The starting design was a nanobody (VHH) directed at a YlbF family regulator from a Gemmatimonadota bacterium.

Target sequence, possibly one domain of the protein: MSALLNMAKDLGGALARTDEYQALRRAIRAADEDEDLTRLRQEMDGLEGRVSEALRAGQEPEEALAEQYNDTFGRLQTNASYQRLVAAQSNFDKVLMRVNETITRGLEEGGESRIILPS

Starting nanobody: QVQLVESGGGLVQPGGSLRLSCAASGFTIGLYPMNWYRQVPGQGLEWVTSIDFNGSTNYADSVKGRFTVSRDNPKSTVSLQMNSLKPEDTGVYYCMAQLSHRVDNLHWGQGTQVTVSS

Folding the sequences together gives this model.
Amino acid sequence: MSALLNMAKDLGGALARTDEYQALRRAIRAADEDEDLTRLRQEMDGLEGRVSEALRAGQEPEEALAEQYNDTFGRLQTNASYQRLVAAQSNFDKVLMRVNETITRGLEEGGESRIILPS
Amino acid sequence: QVQLVESGGGLVQPGGSLRLSCAASGFTIGLYPMNWYRQVPGQGLEWVTSIDFNGSTNYADSVKGRFTVSRDNPKSTVSLQMNSLKPEDTGVYYCMAQLSHRVDNLHWGQGTQVTVSS
């Protein structure tokens, strides 16, 4: 158990040193420092809540709400800090996916290890 | 378990057309924005287009007038019609379900390759 946990910690350290993780950290910091993006995210939180409530009730959102949602969503998607954050997150998620696939392959190969059972 | 599966990519000559499809499962597609992104060789991940819950669309300047995103909520699919394709449109196209504007709830497909070459 202890050796397995040490290997996991070492893997975490290696992941933290990847270019992808470092870019993600920079993108998070830039997003946190972007006051316009912070405002857009807060607006989206409110708008998403109101829109989701209407849709789950089987109603269409009022026209003004739908317009505000679309305008705010469009500004979010064109914000440079947000674009970099989405891209950086996606790039690091791909690294994690490759690690998980390698772990899965290791489990499959370990599970195929010799089984000594009486016949 | 949100799953997205893209299809429809391929090799096409400049000026040609392709229609991409994204089959979604594990959530109600009509409640959330759906997006197309692309990974262009030698460049980072690039936003292409979005369609929101009411069918309103937004496009990157580089694709406006050439690409059209649409959604079929009963079939849980999003489509991207790509016309007047250029070599710079070459890349891997990803469908992304935006269950939140925060990046901890973005769901990606595996991608479909589009190659525009003479």

The nanobody lay against a largely helical surface. CDR1 and CDR2 covered the target's Leu55, Tyr69 and Phe73, CDR3 reached from Arg41 to Gln89, and framework residues rested on Val86 and its neighbours. Numbering is sequential along each chain and follows no antibody scheme. All structures and outcomes here were computed, and none was measured.

## Trial 1: V103P

The first swap replaced CDR3's Val103, which lay against the target's Leu85, Val86 and Gln89. Predicted affinity rose, and the variant became the parent sequence. Proline kept only the Leu85 and Gln89 contacts, so the gain may have come from stiffening the loop.

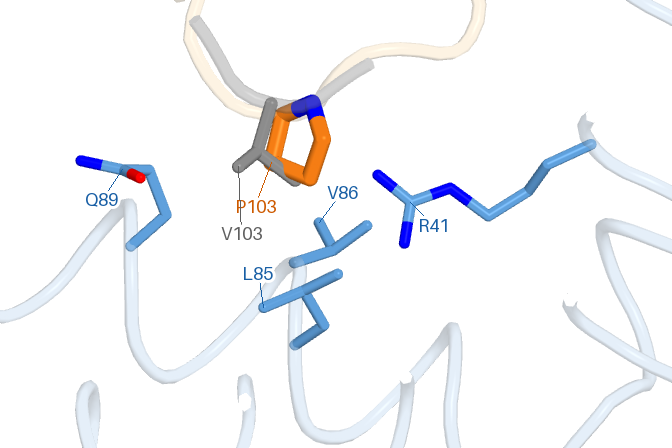
V103P beside target Arg41, Leu85, Val86 and Gln89, with the old side chain gray, the new one orange and target residues blue, as in all close-ups. These views use one predicted model apiece and draw its polar contacts as dashes; only those that persist from model to model count as bonds in the text.

## Trial 2: H101S

CDR3's His101 nestled among target Arg41, Met44, Asp45 and Glu48, hydrogen-bonding to Asp45 and the Arg41 backbone. With serine, predicted binding was far weaker. Main-chain bonds to target Glu48 and Tyr82 survived, but side-chain packing shrank to Met44, and binder Arg102 lost its salt bridge to Asp45. Serine was probably too short to span the site.

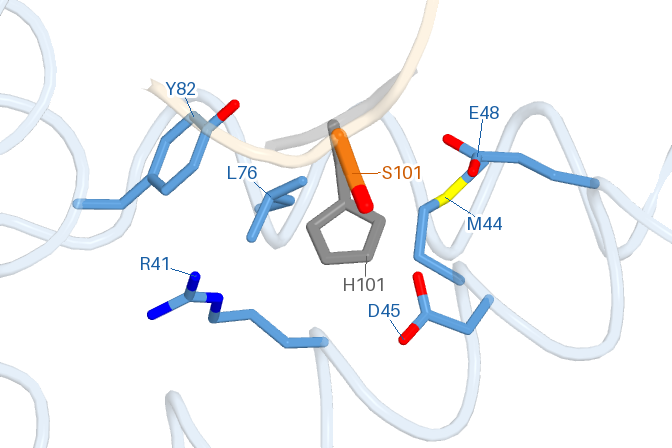
H101S with target Arg41, Met44, Asp45, Glu48 and Tyr82.

## Trial 3: F53A

In CDR2, Phe53 covered target Val51, Leu55, Pro61, Ala66 and Tyr69. Alanine made predicted affinity much lower. It merely grazed target Asn70, presumably leaving the ring's hydrophobic patch unfilled.

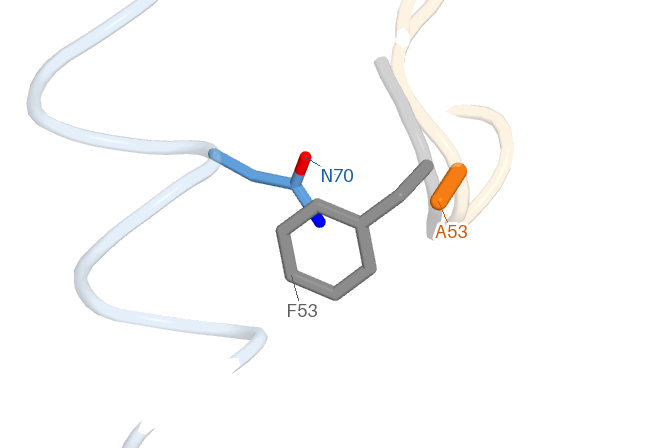
F53A near target Asn70, with the old binder laid onto the new pose.

## Trial 4: L31Y

CDR1's Leu31 rested on target Leu55. Swapping in tyrosine left predicted affinity essentially unchanged, so leucine stayed. The ring touched both Leu55 and Arg56, suggesting room for extra bulk but little reward for it.

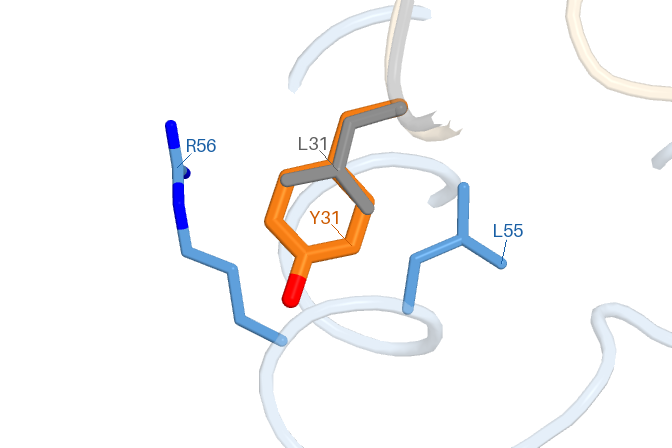
L31Y with target Leu55 and Arg56.

## Trial 5: D52E

Asp52 of CDR2 hydrogen-bonded to target Asn70 and lay against it and Phe73. Predicted affinity fell with glutamate. It contacted Tyr69, Asn70 and Phe73, but neither it nor binder Asn54 now bonded to Asn70. The extra methylene probably carried the carboxylate out of position.

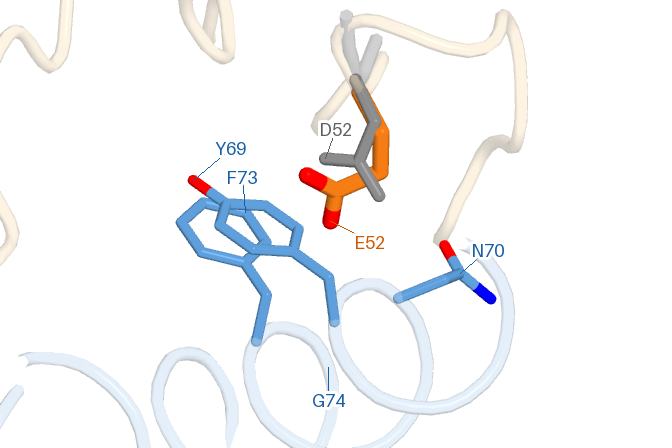
D52E with target Tyr69, Asn70 and Phe73.

## Trial 6: Y32Q

This swap removed CDR1's Tyr32, a hydrogen-bond partner of target Arg56. Predicted binding became much weaker. Glutamine found no lasting contact, and CDR2 lost interactions with target Asn70, Phe73 and Gln77, hinting that the ring also supported the neighbouring loop.

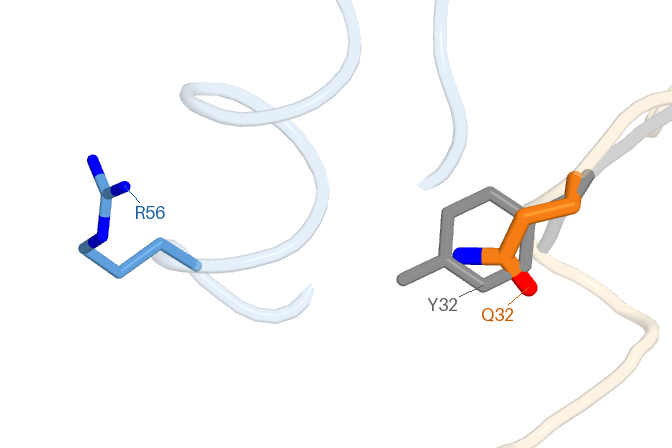
Y32Q with target Arg56.

## Trial 7: P33V

Pro33 in CDR1 sat against target Tyr69 and Phe73. Predicted affinity was about the same with valine, which was not retained. Similarly compact and nonpolar, it touched both rings, while gains and losses elsewhere apparently balanced out.

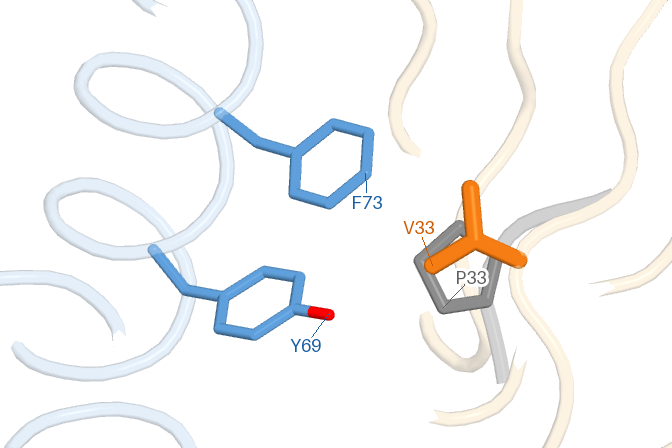
P33V with target Tyr69 and Phe73.

## Trial 8: Q98S

CDR3's Gln98 leaned on target Phe73 and hydrogen-bonded to Tyr82. The serine variant had lower predicted affinity. It only brushed Phe73 and Gln77 and made no bond to Tyr82, likely for lack of reach.

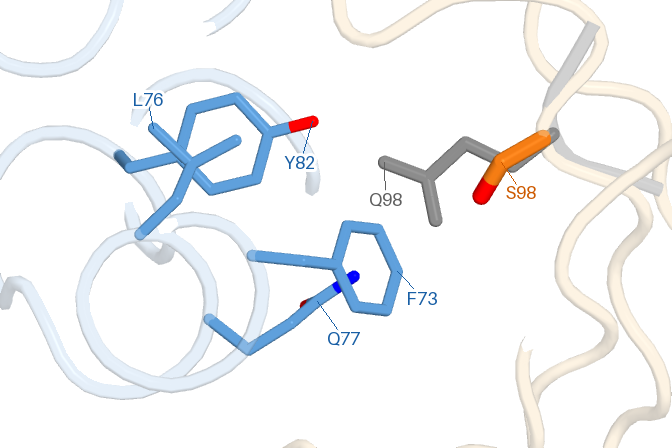
Q98S with target Phe73, Gln77 and Tyr82.

## Trial 9: H101R

Arginine was tried in place of binder His101, which bridged target Arg41, Asp45 and Glu48. Predicted affinity fell sharply. The complex could not be modelled reliably, leaving the new contacts unknown. Together with the serine result, this suggested that histidine's shape mattered more than a positive charge near the acidic residues.

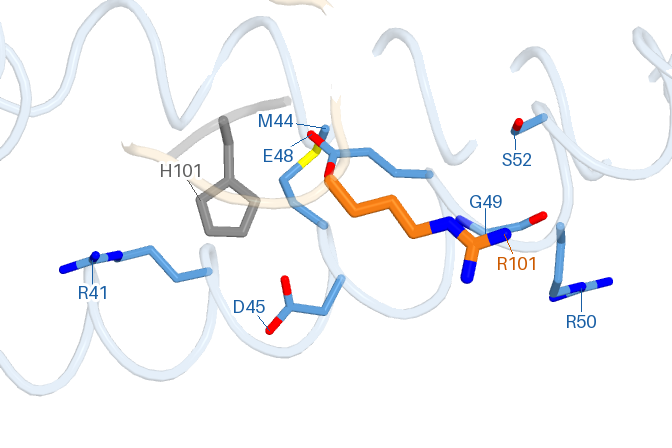
H101R laid onto the earlier design's pose, with target Arg41, Met44, Asp45 and Glu48.

## Trial 10: D52Y

Binder Asp52, in contact with target Asn70 and Phe73, was changed to tyrosine. Predicted binding was weaker. The ring met Tyr69, Asn70 and Phe73 and hydrogen-bonded to Gln77, but the Asn70 bonds from binder positions 52 and 54 disappeared. As with glutamate, a longer side chain seemed to fit poorly.

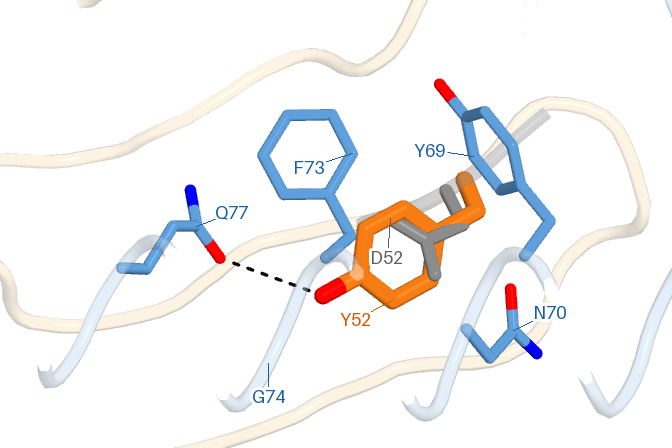
D52Y with target Tyr69, Asn70, Phe73 and Gln77.

## Trial 11: S100M

Ser100 in CDR3 made only glancing contact with target Glu48. Methionine gave far lower predicted affinity. No trustworthy binding pose emerged, so crowding beside binder His101 remained only a possible explanation.

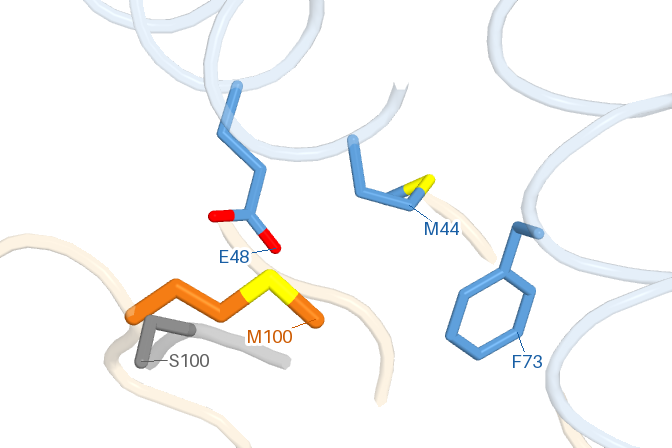
S100M laid onto the earlier design's pose, with target Met44, Glu48 and Phe73.

## Trial 12: Y32F

This swap deleted just the hydroxyl of binder Tyr32, the residue bonded to target Arg56. Predicted affinity fell. Phenylalanine lost that bond and rested on target Leu55. Since glutamine had cost more, both ring and hydroxyl appeared to contribute.

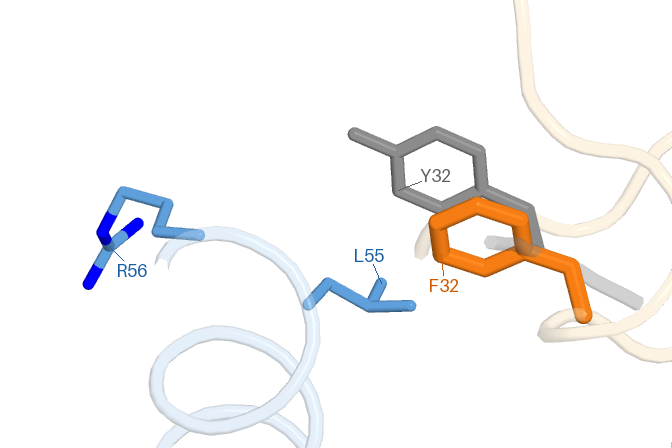
Y32F with target Leu55 and Arg56.

## Trial 13: S50R

CDR2's Ser50 touched target Phe73 and hydrogen-bonded to Gln77. Arginine led to weaker predicted binding. It bonded to both Asn70 and Gln77, but binder Asp52 lost contact with Phe73, and His101 its packing against Asp45. The added bulk may have disturbed the surrounding fit.

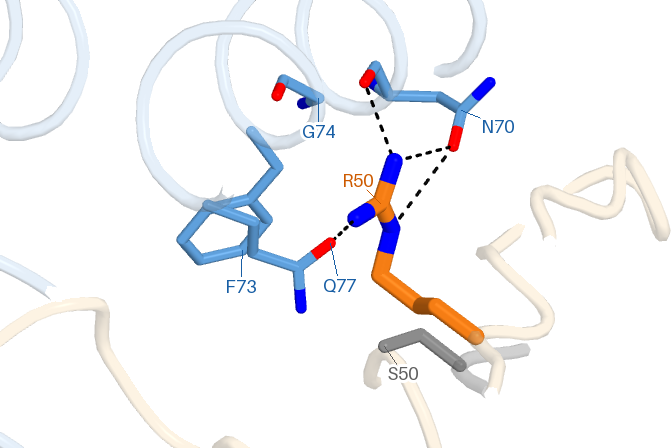
S50R with target Asn70, Phe73 and Gln77.

## Trial 14: G30S

Gly30 in CDR1 had no persistent contact with the target. Predicted affinity was higher with serine, which joined Pro103 in the parent sequence. Its faint touch on target Leu55 hardly explained the gain, although replacing glycine may have steadied the loop.

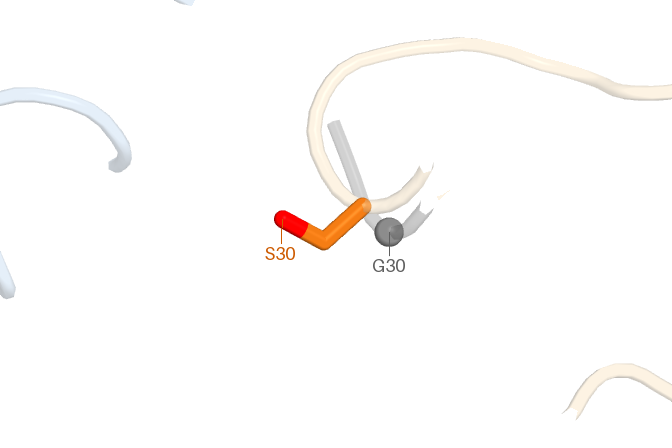
G30S, with no target residue close enough to be drawn.

## Trial 15: P33A

Alanine replaced binder Pro33 against target Tyr69 and Phe73. The result was lower predicted affinity. Alanine reached only Phe73, and binder Tyr32 and Ser50 lost their bonds to target Arg56 and Gln77. Because valine had been tolerated, lost bulk was a likelier cause than lost rigidity.

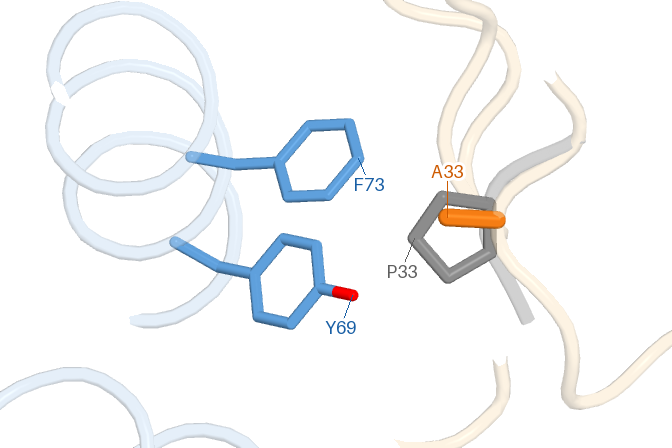
P33A with target Tyr69 and Phe73.

## Trial 16: N35T

CDR1's Asn35 hydrogen-bonded to target Gln77. With threonine, predicted affinity fell steeply. The new residue scarcely met Phe73 and Gln77, and binder Asp52 lost its bond to target Asn70. A shorter, branched side chain probably could not reproduce the pairing of two amides.

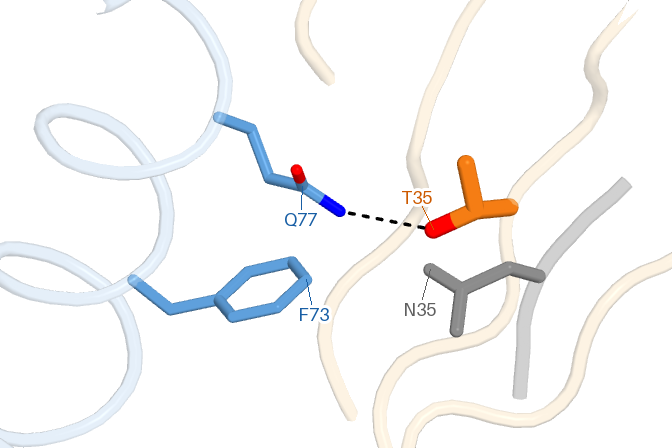
N35T with target Phe73 and Gln77.

## Trial 17: D52T

In the parent sequence, binder Asp52 now touched target Tyr69, Asn70 and Phe73 and still bonded to Asn70. Threonine made predicted binding stronger and was kept. It preserved all these interactions, while framework Tyr37 and Trp47 gained contacts with target Gln83 and Pro33 lost touch with Tyr69. Unlike glutamate and tyrosine, threonine was short enough to keep the bond, and a neutral side chain may have been easier to bury beside aromatic rings.

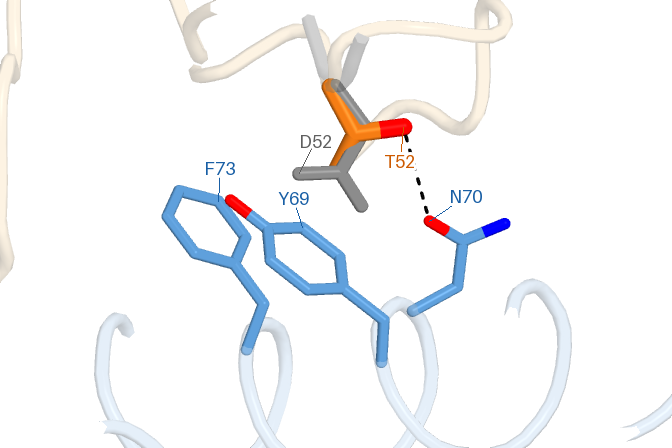
D52T with target Tyr69, Asn70 and Phe73.

## The final design and the target's preferences

The best design carried G30S/D52T/V103P. Its predicted affinity was much higher than that of the start, and its interface was modelled with confidence.

Final sequence: QVQLVESGGGLVQPGGSLRLSCAASGFTISLYPMNWYRQVPGQGLEWVTSITFNGSTNYADSVKGRFTVSRDNPKSTVSLQMNSLKPEDTGVYYCMAQLSHRPDNLHWGQGTQVTVSS

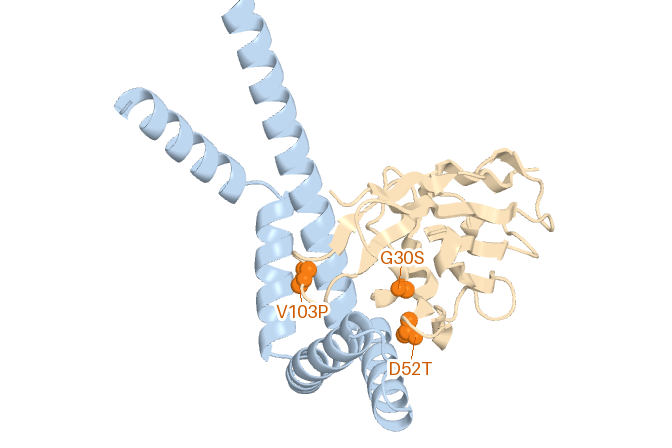
The final complex, with the target pale blue, the binder pale orange and side chains that differ from the start as orange spheres.

The predictions favored histidine at binder position 101, between target Arg41 and Asp45, and a large hydrophobic ring at 53, over the patch around Val51 and Tyr69. They also favored tyrosine at 32 for target Arg56, and amides at 35 and 98 for Gln77 and Tyr82. Near target Asn70 and Phe73, compact residues fared best: serine at 50, a short, neutral hydrogen-bonding residue at 52, and proline or valine at 33. Serine at 30 and proline at 103 helped, perhaps through loop shape, while position 31 accepted leucine or tyrosine.

The swaps to avoid, on these predictions, were those that shortened the side chains at 33, 35, 53, 98 or 101, removed the ring or hydroxyl at 32, or put long side chains at 50, 52, 100 or 101. An added contact or hydrogen bond did not by itself raise predicted affinity.